Variants of a minibinder against an Entamoeba protein disulfide isomerase

Our target is a putative protein disulfide isomerase from Entamoeba.

Here is its sequence: MTVVMLLVLLAIVSASKYDTSPKRLKRAQADGGKFFVRYYAPWCGYCQEMSHDFKKLAKELQSSSVTVCQIDCERYPDYCEKAGVDGFPTMKMYNGNDLLSDYNGERKYESMKAFLNDYLQ

And here is the starting minibinder: DELAVIFFTTPKRPDYIYALVIRLKNGKLSAVLYEAPKDDGDNGDMKYVPLNLDAIIRKYSGEKTLSKAEDFQQDVQRELDR

Modelled complex:
């Protein structure tokens, strides 16, 4: 016996201040700098649960040497696949275009901030 | 563009919740399947399931809307349980 929950989405995710696009991110990475990028899907419960902590992180680091931003993989599925994203949420740290590390720690502001402290400056 | 997301479970895989994402863009149908453990605590992920959906996609490729998304899901579940 199967339990089926049907959710139909006709209109997609409102833009967030910290959302970016593949084009904007690629241009920013070409200028150099450090990027902490969350790859997410709006229907993903785990992504929804961490959203407040991620936005807090992005806000607190807004003028720092690390750019904190996110990509909606329902809007940009091919880009996320090519970026090596195989599940949600995924967080990746970059230096310019170069992947430095995946973040696999706790999805709390304090844990993500501690991870990023190694890259600030 | 049309997007449908269908969450389902199956008795053969009782520890998982599945998400089937079906997209119709410019008349082209595509689909991806994800899974998450039901009891995964704080660090759970919706992870890609590498199930070949090509035959099912072809079966529904004449559709102009996602009105048959539930039928698509039932075919995916049968393939998953094979």
């Amino acid at each position: 016996m199967t339990v089926v929950m049907l959710l139909v989405l006709l209109a997609i995710v409102s833009a967030s201040k910290y959302d970016t696009s593949p084009k904007r991110l690629k241009r920013a990475q070409a200028d150099g700098g450090k990027f902490f990028v969350r790859y997410y899907a709006p229907w993903c419960g785990y992504c929804q649960e961490m959203s407040h902590d991620f936005k807090k992180l992005a806000k607190e680091l807004q003028s720092s040497s690390v750019t904190v931003c996110q990509i909606d993989c329902e809007r940009y599925p091919d880009y996320c696949e090519k970026a090596g994203v195989d599940g949600f949420p995924t967080m990746k740290m970059y230096n310019g275009n170069d992947l430095l590390s995946d973040y696999n720690g706790e999805r709390k502001y304090e844990s993500m901030k501690a991870f990023l402290n190694d890259y600030l400056q | 563009d049309e997007l449908a997301v269908i969450f389902f479970t199956t008795p053969k895989r009782p520890d998982y919740i599945y998400a089937l994402v079906i997209r119709l863009k410019n008349g082209k149908l595509s689909a991806v399947l994800y899974e998450a453990p039901k009891d995964d605590g704080d660090n759970g992920d919706m992870k890609y399931v590498p199930l070949n959906l090509d035959a099912i996609i072809r079966k529904y490729s004449g559709e102009k809307t996602l009105s048959k998304a539930e039928d698509f899901q039932q075919d995916v579940q049968r393939e998953l349980d094979r």

Every structure and every effect on binding that follows is computed, not measured.

We begin with V32R, on the binder's third strand. We cannot say what the valine touches, because the starting design has no reliable placement on the target. Predicted binding after V32R is far better than that of the start. The arginine forms a salt bridge with the target's E81, so a long, positive side chain probably helps settle the binder by reaching a charge that valine cannot use. This variant becomes the incumbent, the design we build on and compare against.

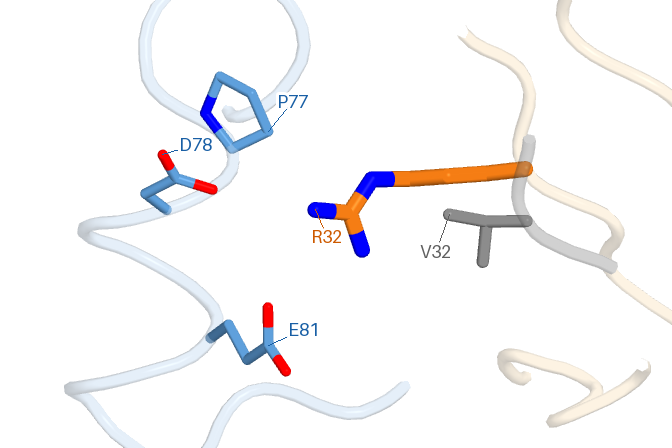
V32R is shown with target residues P77, D78 and E81, with the old side chain gray, the new one orange and the target's residues blue. Here and below, any dashes link polar atoms that lie close in one sampled model; the text goes by what most predictions agree on, which may be fewer bonds.

Next is V5D, on the first strand, where the valine rests against the target's W43. Here is the call: predicted binding is sharply down. The binder no longer has a convincing position on the target. The likely reason is that aspartate would have to shed water to sit against the tryptophan ring, a high price for a charged group. We keep the valine.

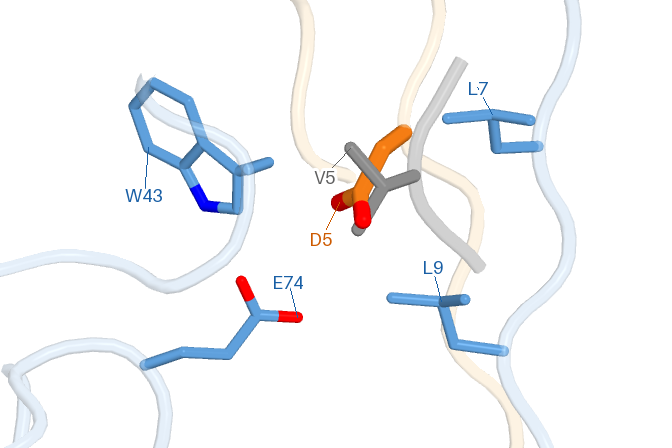
V5D is shown with target residues L7, L9, W43 and E74.

Now we try Q77Y, in the second helix, where the glutamine has no lasting contact with the target. Binding holds steady, per the model. The tyrosine lies against the target's M1, while the binder's N43 loses hydrogen bonds to the target's G105 and R107. Gain and loss may simply cancel, and the incumbent stays.

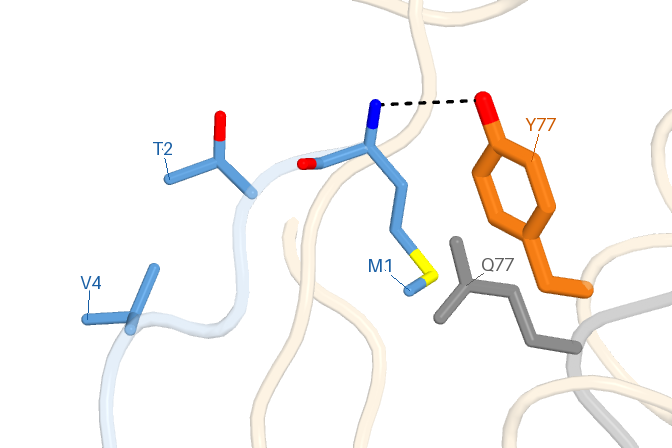
Q77Y is shown with target residues M1, T2 and V4.

Back on the first strand, L3F replaces a leucine that leans on the target's E74. Our calculations indicate that the change is about neutral toward complex formation. Phenylalanine leans on the same glutamate, which suggests that either hydrophobic side chain can do this job. We go on with leucine.

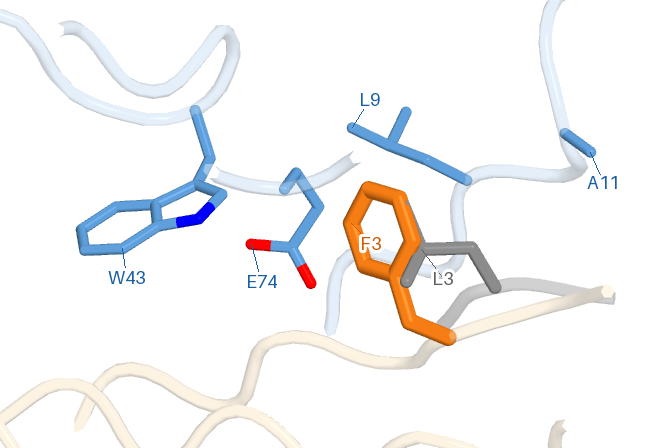
L3F is shown with target residues L9, A11, W43 and E74.

R32Q exchanges the third-strand arginine, which pairs with the target's E81, for glutamine. Carrying it, the binder is predicted to bind worse than the incumbent. Glutamine finds no stable partner, although the binder's D40 gains a hydrogen bond to the target's Y46. A polar side chain is apparently not enough here, and arginine's charge or reach seems to matter. Arginine stays.

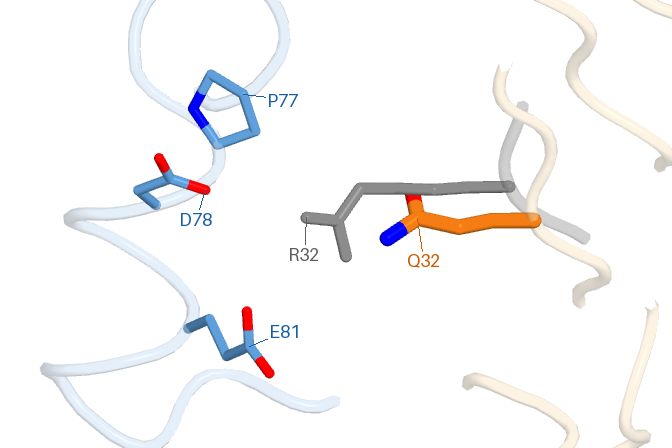
R32Q is shown with target residues P77, D78 and E81.

The next variant is L3E+A19G. The leucine sits against the target's E74, and the alanine, on the second strand, grazes the target's W43. With this pair, the modelled binder ends up binding far worse, and it cannot be placed with any confidence. Glutamate may be repelled by E74, and glycine may loosen its strand, but we cannot divide the blame between them. Neither is kept.

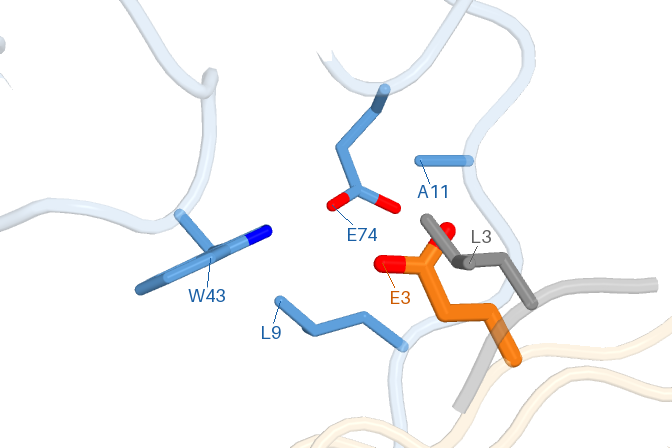
L3E is shown with target residues L9, A11, W43 and E74.

D42K reverses a charge in a binder loop, at an aspartate with no regular partner on the target. Predicted binding after D42K is better than that of the incumbent. The lysine only brushes the target's R107. Meanwhile the binder's R32 loses its salt bridge to E81, and the backbone of the binder's N43 loses its hydrogen bond to R107. These contacts do not explain the gain, though easing the crowding of negative charge in this aspartate-rich loop is one possibility. We carry D42K forward alongside V32R.

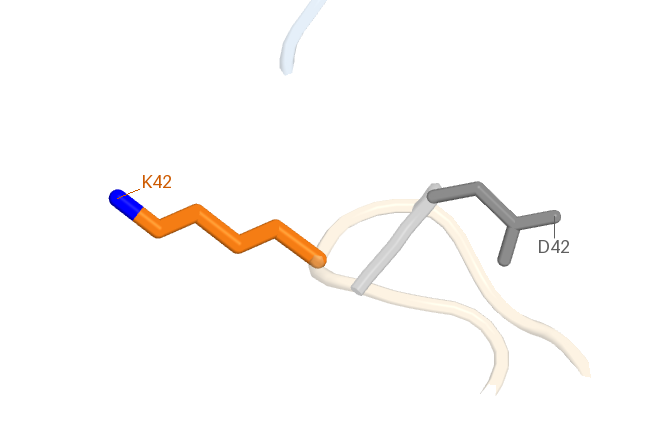
D42K is shown with the old binder laid onto the new pose, and no target residue is close enough to be drawn.

Further along that loop comes M46W. The methionine nestles against the target's W43, C44 and Y46, and its backbone hydrogen bonds to that of the target's F88. The model's call is that binding is down, by a wide margin. Tryptophan keeps W43, C44 and the backbone bond, but lets go of Y46. Elsewhere the binder's R23, A36 and G44 lose their holds on the target's E74, Y46 and R107, respectively, while its R32 comes to rest on the target's P77. In the loop as it stands, the larger ring seems to shift the surrounding interface. The incumbent is unchanged.

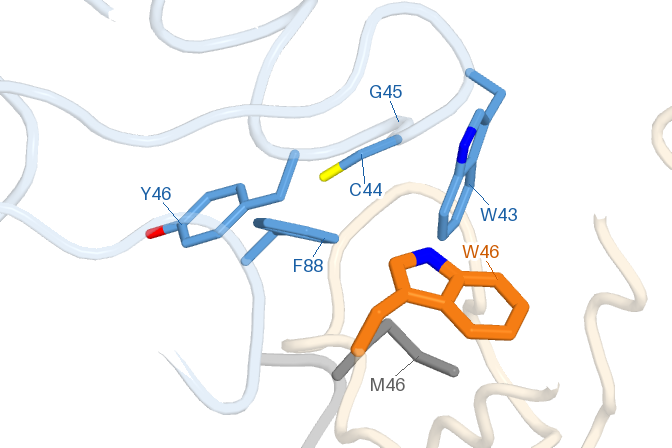
M46W is shown with target residues W43, C44, G45, Y46 and F88.

We try L3K next. In the incumbent, this first-strand leucine contacts the target's E74 and pairs its backbone with the target's L9. Binding drops steeply, per the model. The backbone bond is gone, and lysine merely skims the target's V8, L9 and E74. New salt bridges from the binder's R32 to the target's D78 and E81 do not compensate. Despite the nearby glutamate, position 3 appears to prefer a hydrophobic side chain, perhaps to keep the strands paired. Leucine remains.

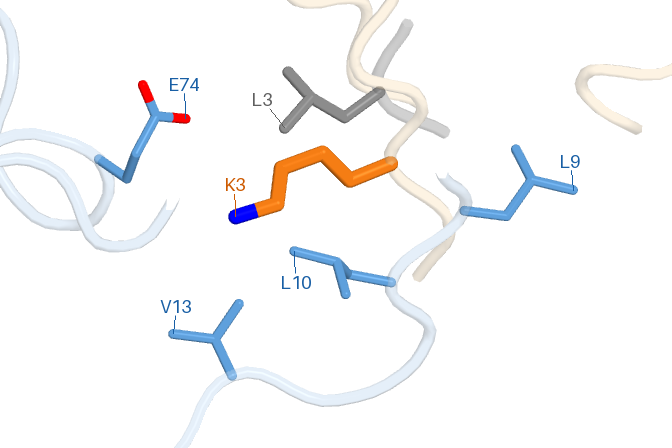
L3K is shown with target residues L9, L10, V13 and E74.

On the same strand we have A4V+V5T. The alanine lightly touches the target's L6, L7 and V8, while the valine meets the target's W43 and shares a backbone hydrogen bond with L7. Our calculations indicate that the pair strongly disfavors complex formation, and no trustworthy arrangement emerges. Added bulk at position 4 could crowd the target's strand, or a hydroxyl at position 5 could sit poorly against W43. This variant cannot tell us which, and we drop both changes.

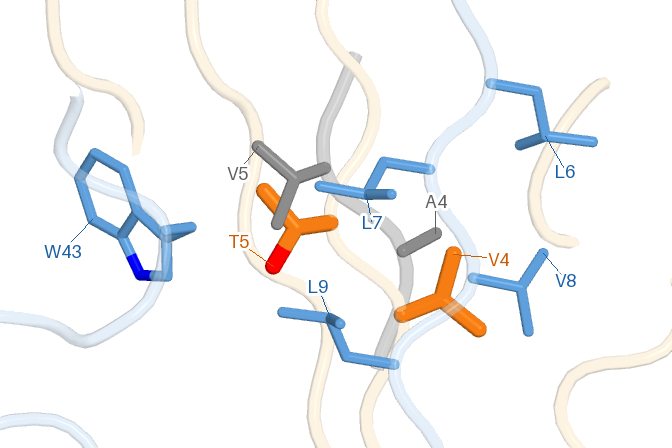
A4V+V5T is shown with target residues L6, L7, V8, L9 and W43.

D40A takes us back to the loop, where the aspartate hydrogen bonds to the target's Y46. Carrying D40A, the binder is expected to bind better than the incumbent. Alanine makes only glancing contact with Y46, but the backbones of the binder's K42 and N43 now hydrogen bond to the target's R107, and its R32 forms a salt bridge with the target's D78. Giving up the aspartate may let the loop settle more comfortably. D40A joins the incumbent.

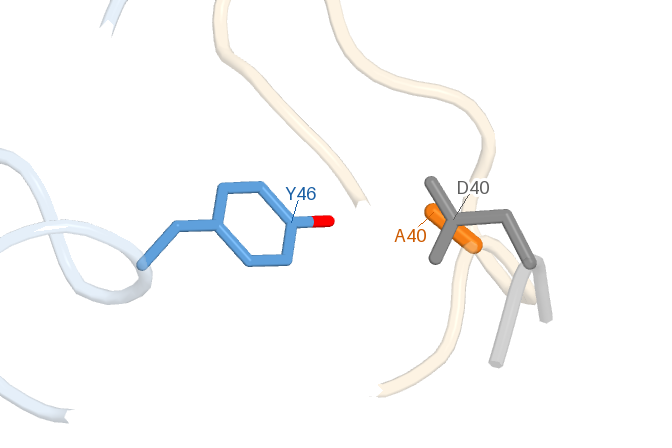
D40A is shown with target residue Y46.

At the binder's amino terminus, D1M replaces an aspartate that just reaches the target's L10 and A11. In the prediction, the binder ends up binding about as well as before. Methionine brushes the target's A11 and E74, and the binder's F7 gains contact with the target's W43. The chain end is probably too loosely engaged to matter much, and the change is not kept.

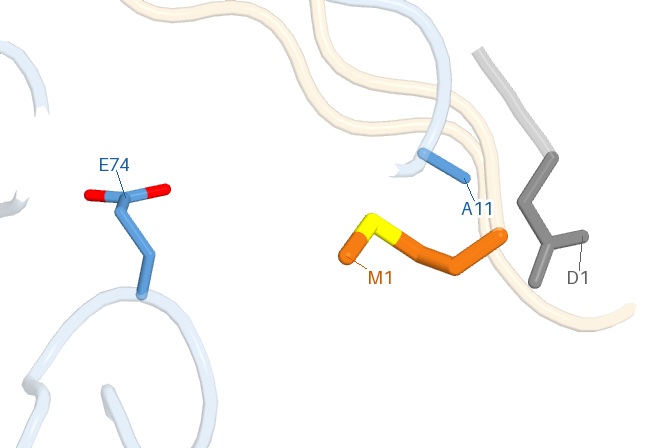
D1M is shown with target residues A11 and E74.

Now consider D45T+M46W, neighbors in the loop. The aspartate lightly touches the target's Y46, F88, P89 and R107, and the methionine still lies against the target's W43, C44 and Y46, with its backbone bonded to F88. Computed binding after the pair is better than that of the incumbent. Threonine packs against the target's G87 and F88 and hydrogen bonds to R107, while tryptophan keeps all of methionine's partners, Y46 included. The binder's F7 gains contact with W43, although its L3 parts from E74 and its N43 from R107.

Recall that M46W alone was predicted to be far worse. Threonine may shape the loop so that the ring fits, but we have not seen D45T alone, and D40A has also arrived in between. The credit goes to the pair in this setting, and we carry both forward.

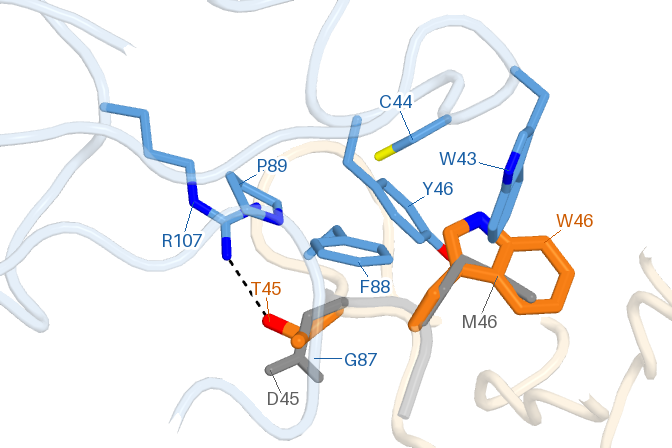
D45T+M46W is shown with target residues W43, C44, Y46, G87, F88, P89 and R107.

P11I lies in the loop after the first strand, where the proline rests on the target's M1. The call here is that predicted binding is flat. Isoleucine makes only faint contact with the target's M1 and T2, so close packing at this edge seems to count for little. Proline stays.

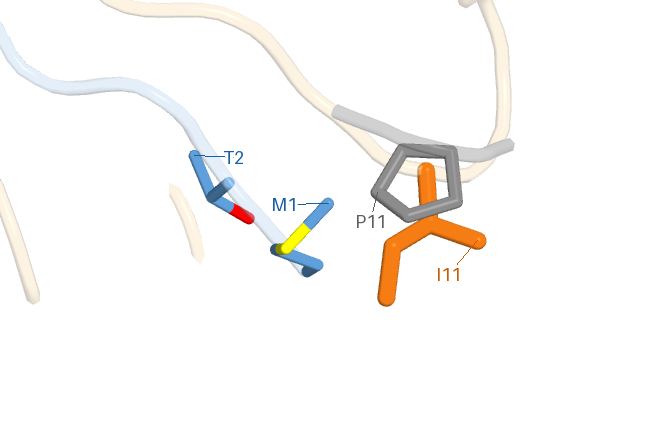
P11I is shown with target residues M1 and T2.

We then try V5A, shortening the first-strand valine that contacts the target's W43 and pairs with its L7 backbone. Binding holds steady, per the model. Alanine preserves both interactions, and the binder's L3 regains the target's E74. Set beside V5D, this suggests that being nonpolar matters more here than having valine's full size. The incumbent keeps valine.

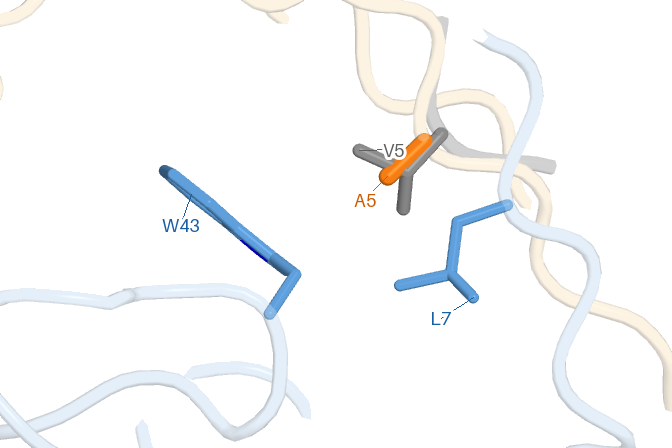
V5A is shown with target residues L7 and W43.

Q73Y, in the second helix, replaces a glutamine that grazes the target's V4. Our calculations indicate that it is roughly neutral toward complex formation. Tyrosine makes no persistent contact, though the backbone of the binder's N43 regains its hydrogen bond to the target's R107. This position probably lies too far out for a ring to help, and we leave it as glutamine.

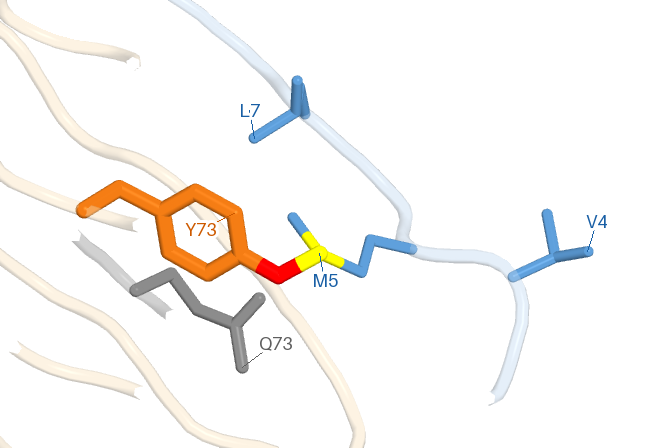
Q73Y is shown with target residues V4, M5 and L7.

The best design overall therefore carries V32R+D40A+D42K+D45T+M46W. It is predicted to bind far better than the start, and its interface is modelled with confidence.

Here is its sequence: DELAVIFFTTPKRPDYIYALVIRLKNGKLSARLYEAPKDAGKNGTWKYVPLNLDAIIRKYSGEKTLSKAEDFQQDVQRELDR

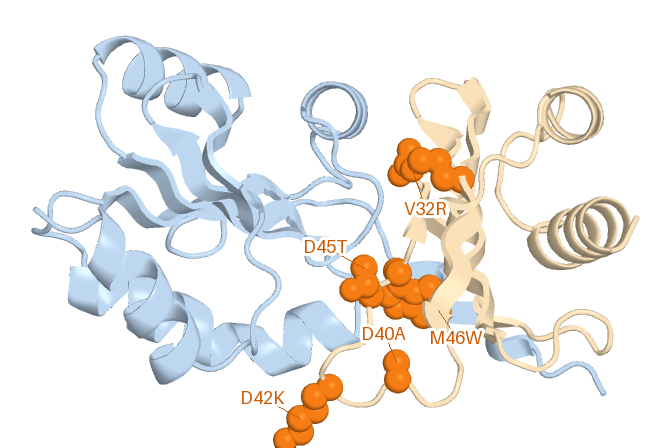
The whole final complex is shown with the target pale blue, the binder pale orange and the side chains that differ from the start as orange spheres.

So what does this target want? The predictions favor backbone pairing, with the binder's L3, V5, F7 and T9 running along the target's L9, L7, M5 and V3, and the binder's W46 and Y48 meeting the target's F88 and D86. They favor a nonpolar and aromatic cover for the target's W43, supplied by binder positions 5, 7, 19, 21, 34 and 46. Around that, the binder's R23 and K47 answer the target's E74 and D86. Arginine is also favored at binder position 32, although its salt bridges come and go and are not a steady feature of the final interface.

In the binder loop facing the target's Y46 and R107, the predictions prefer alanine at 40 and lysine at 42 to aspartates, and threonine at 45 together with tryptophan at 46. They show no gain from the changes tried at 1, 11, 73 and 77. And they advise against charge at 3 or 5, against the pairs L3E+A19G and A4V+V5T, and against enlarging 46 without attention to the loop around it.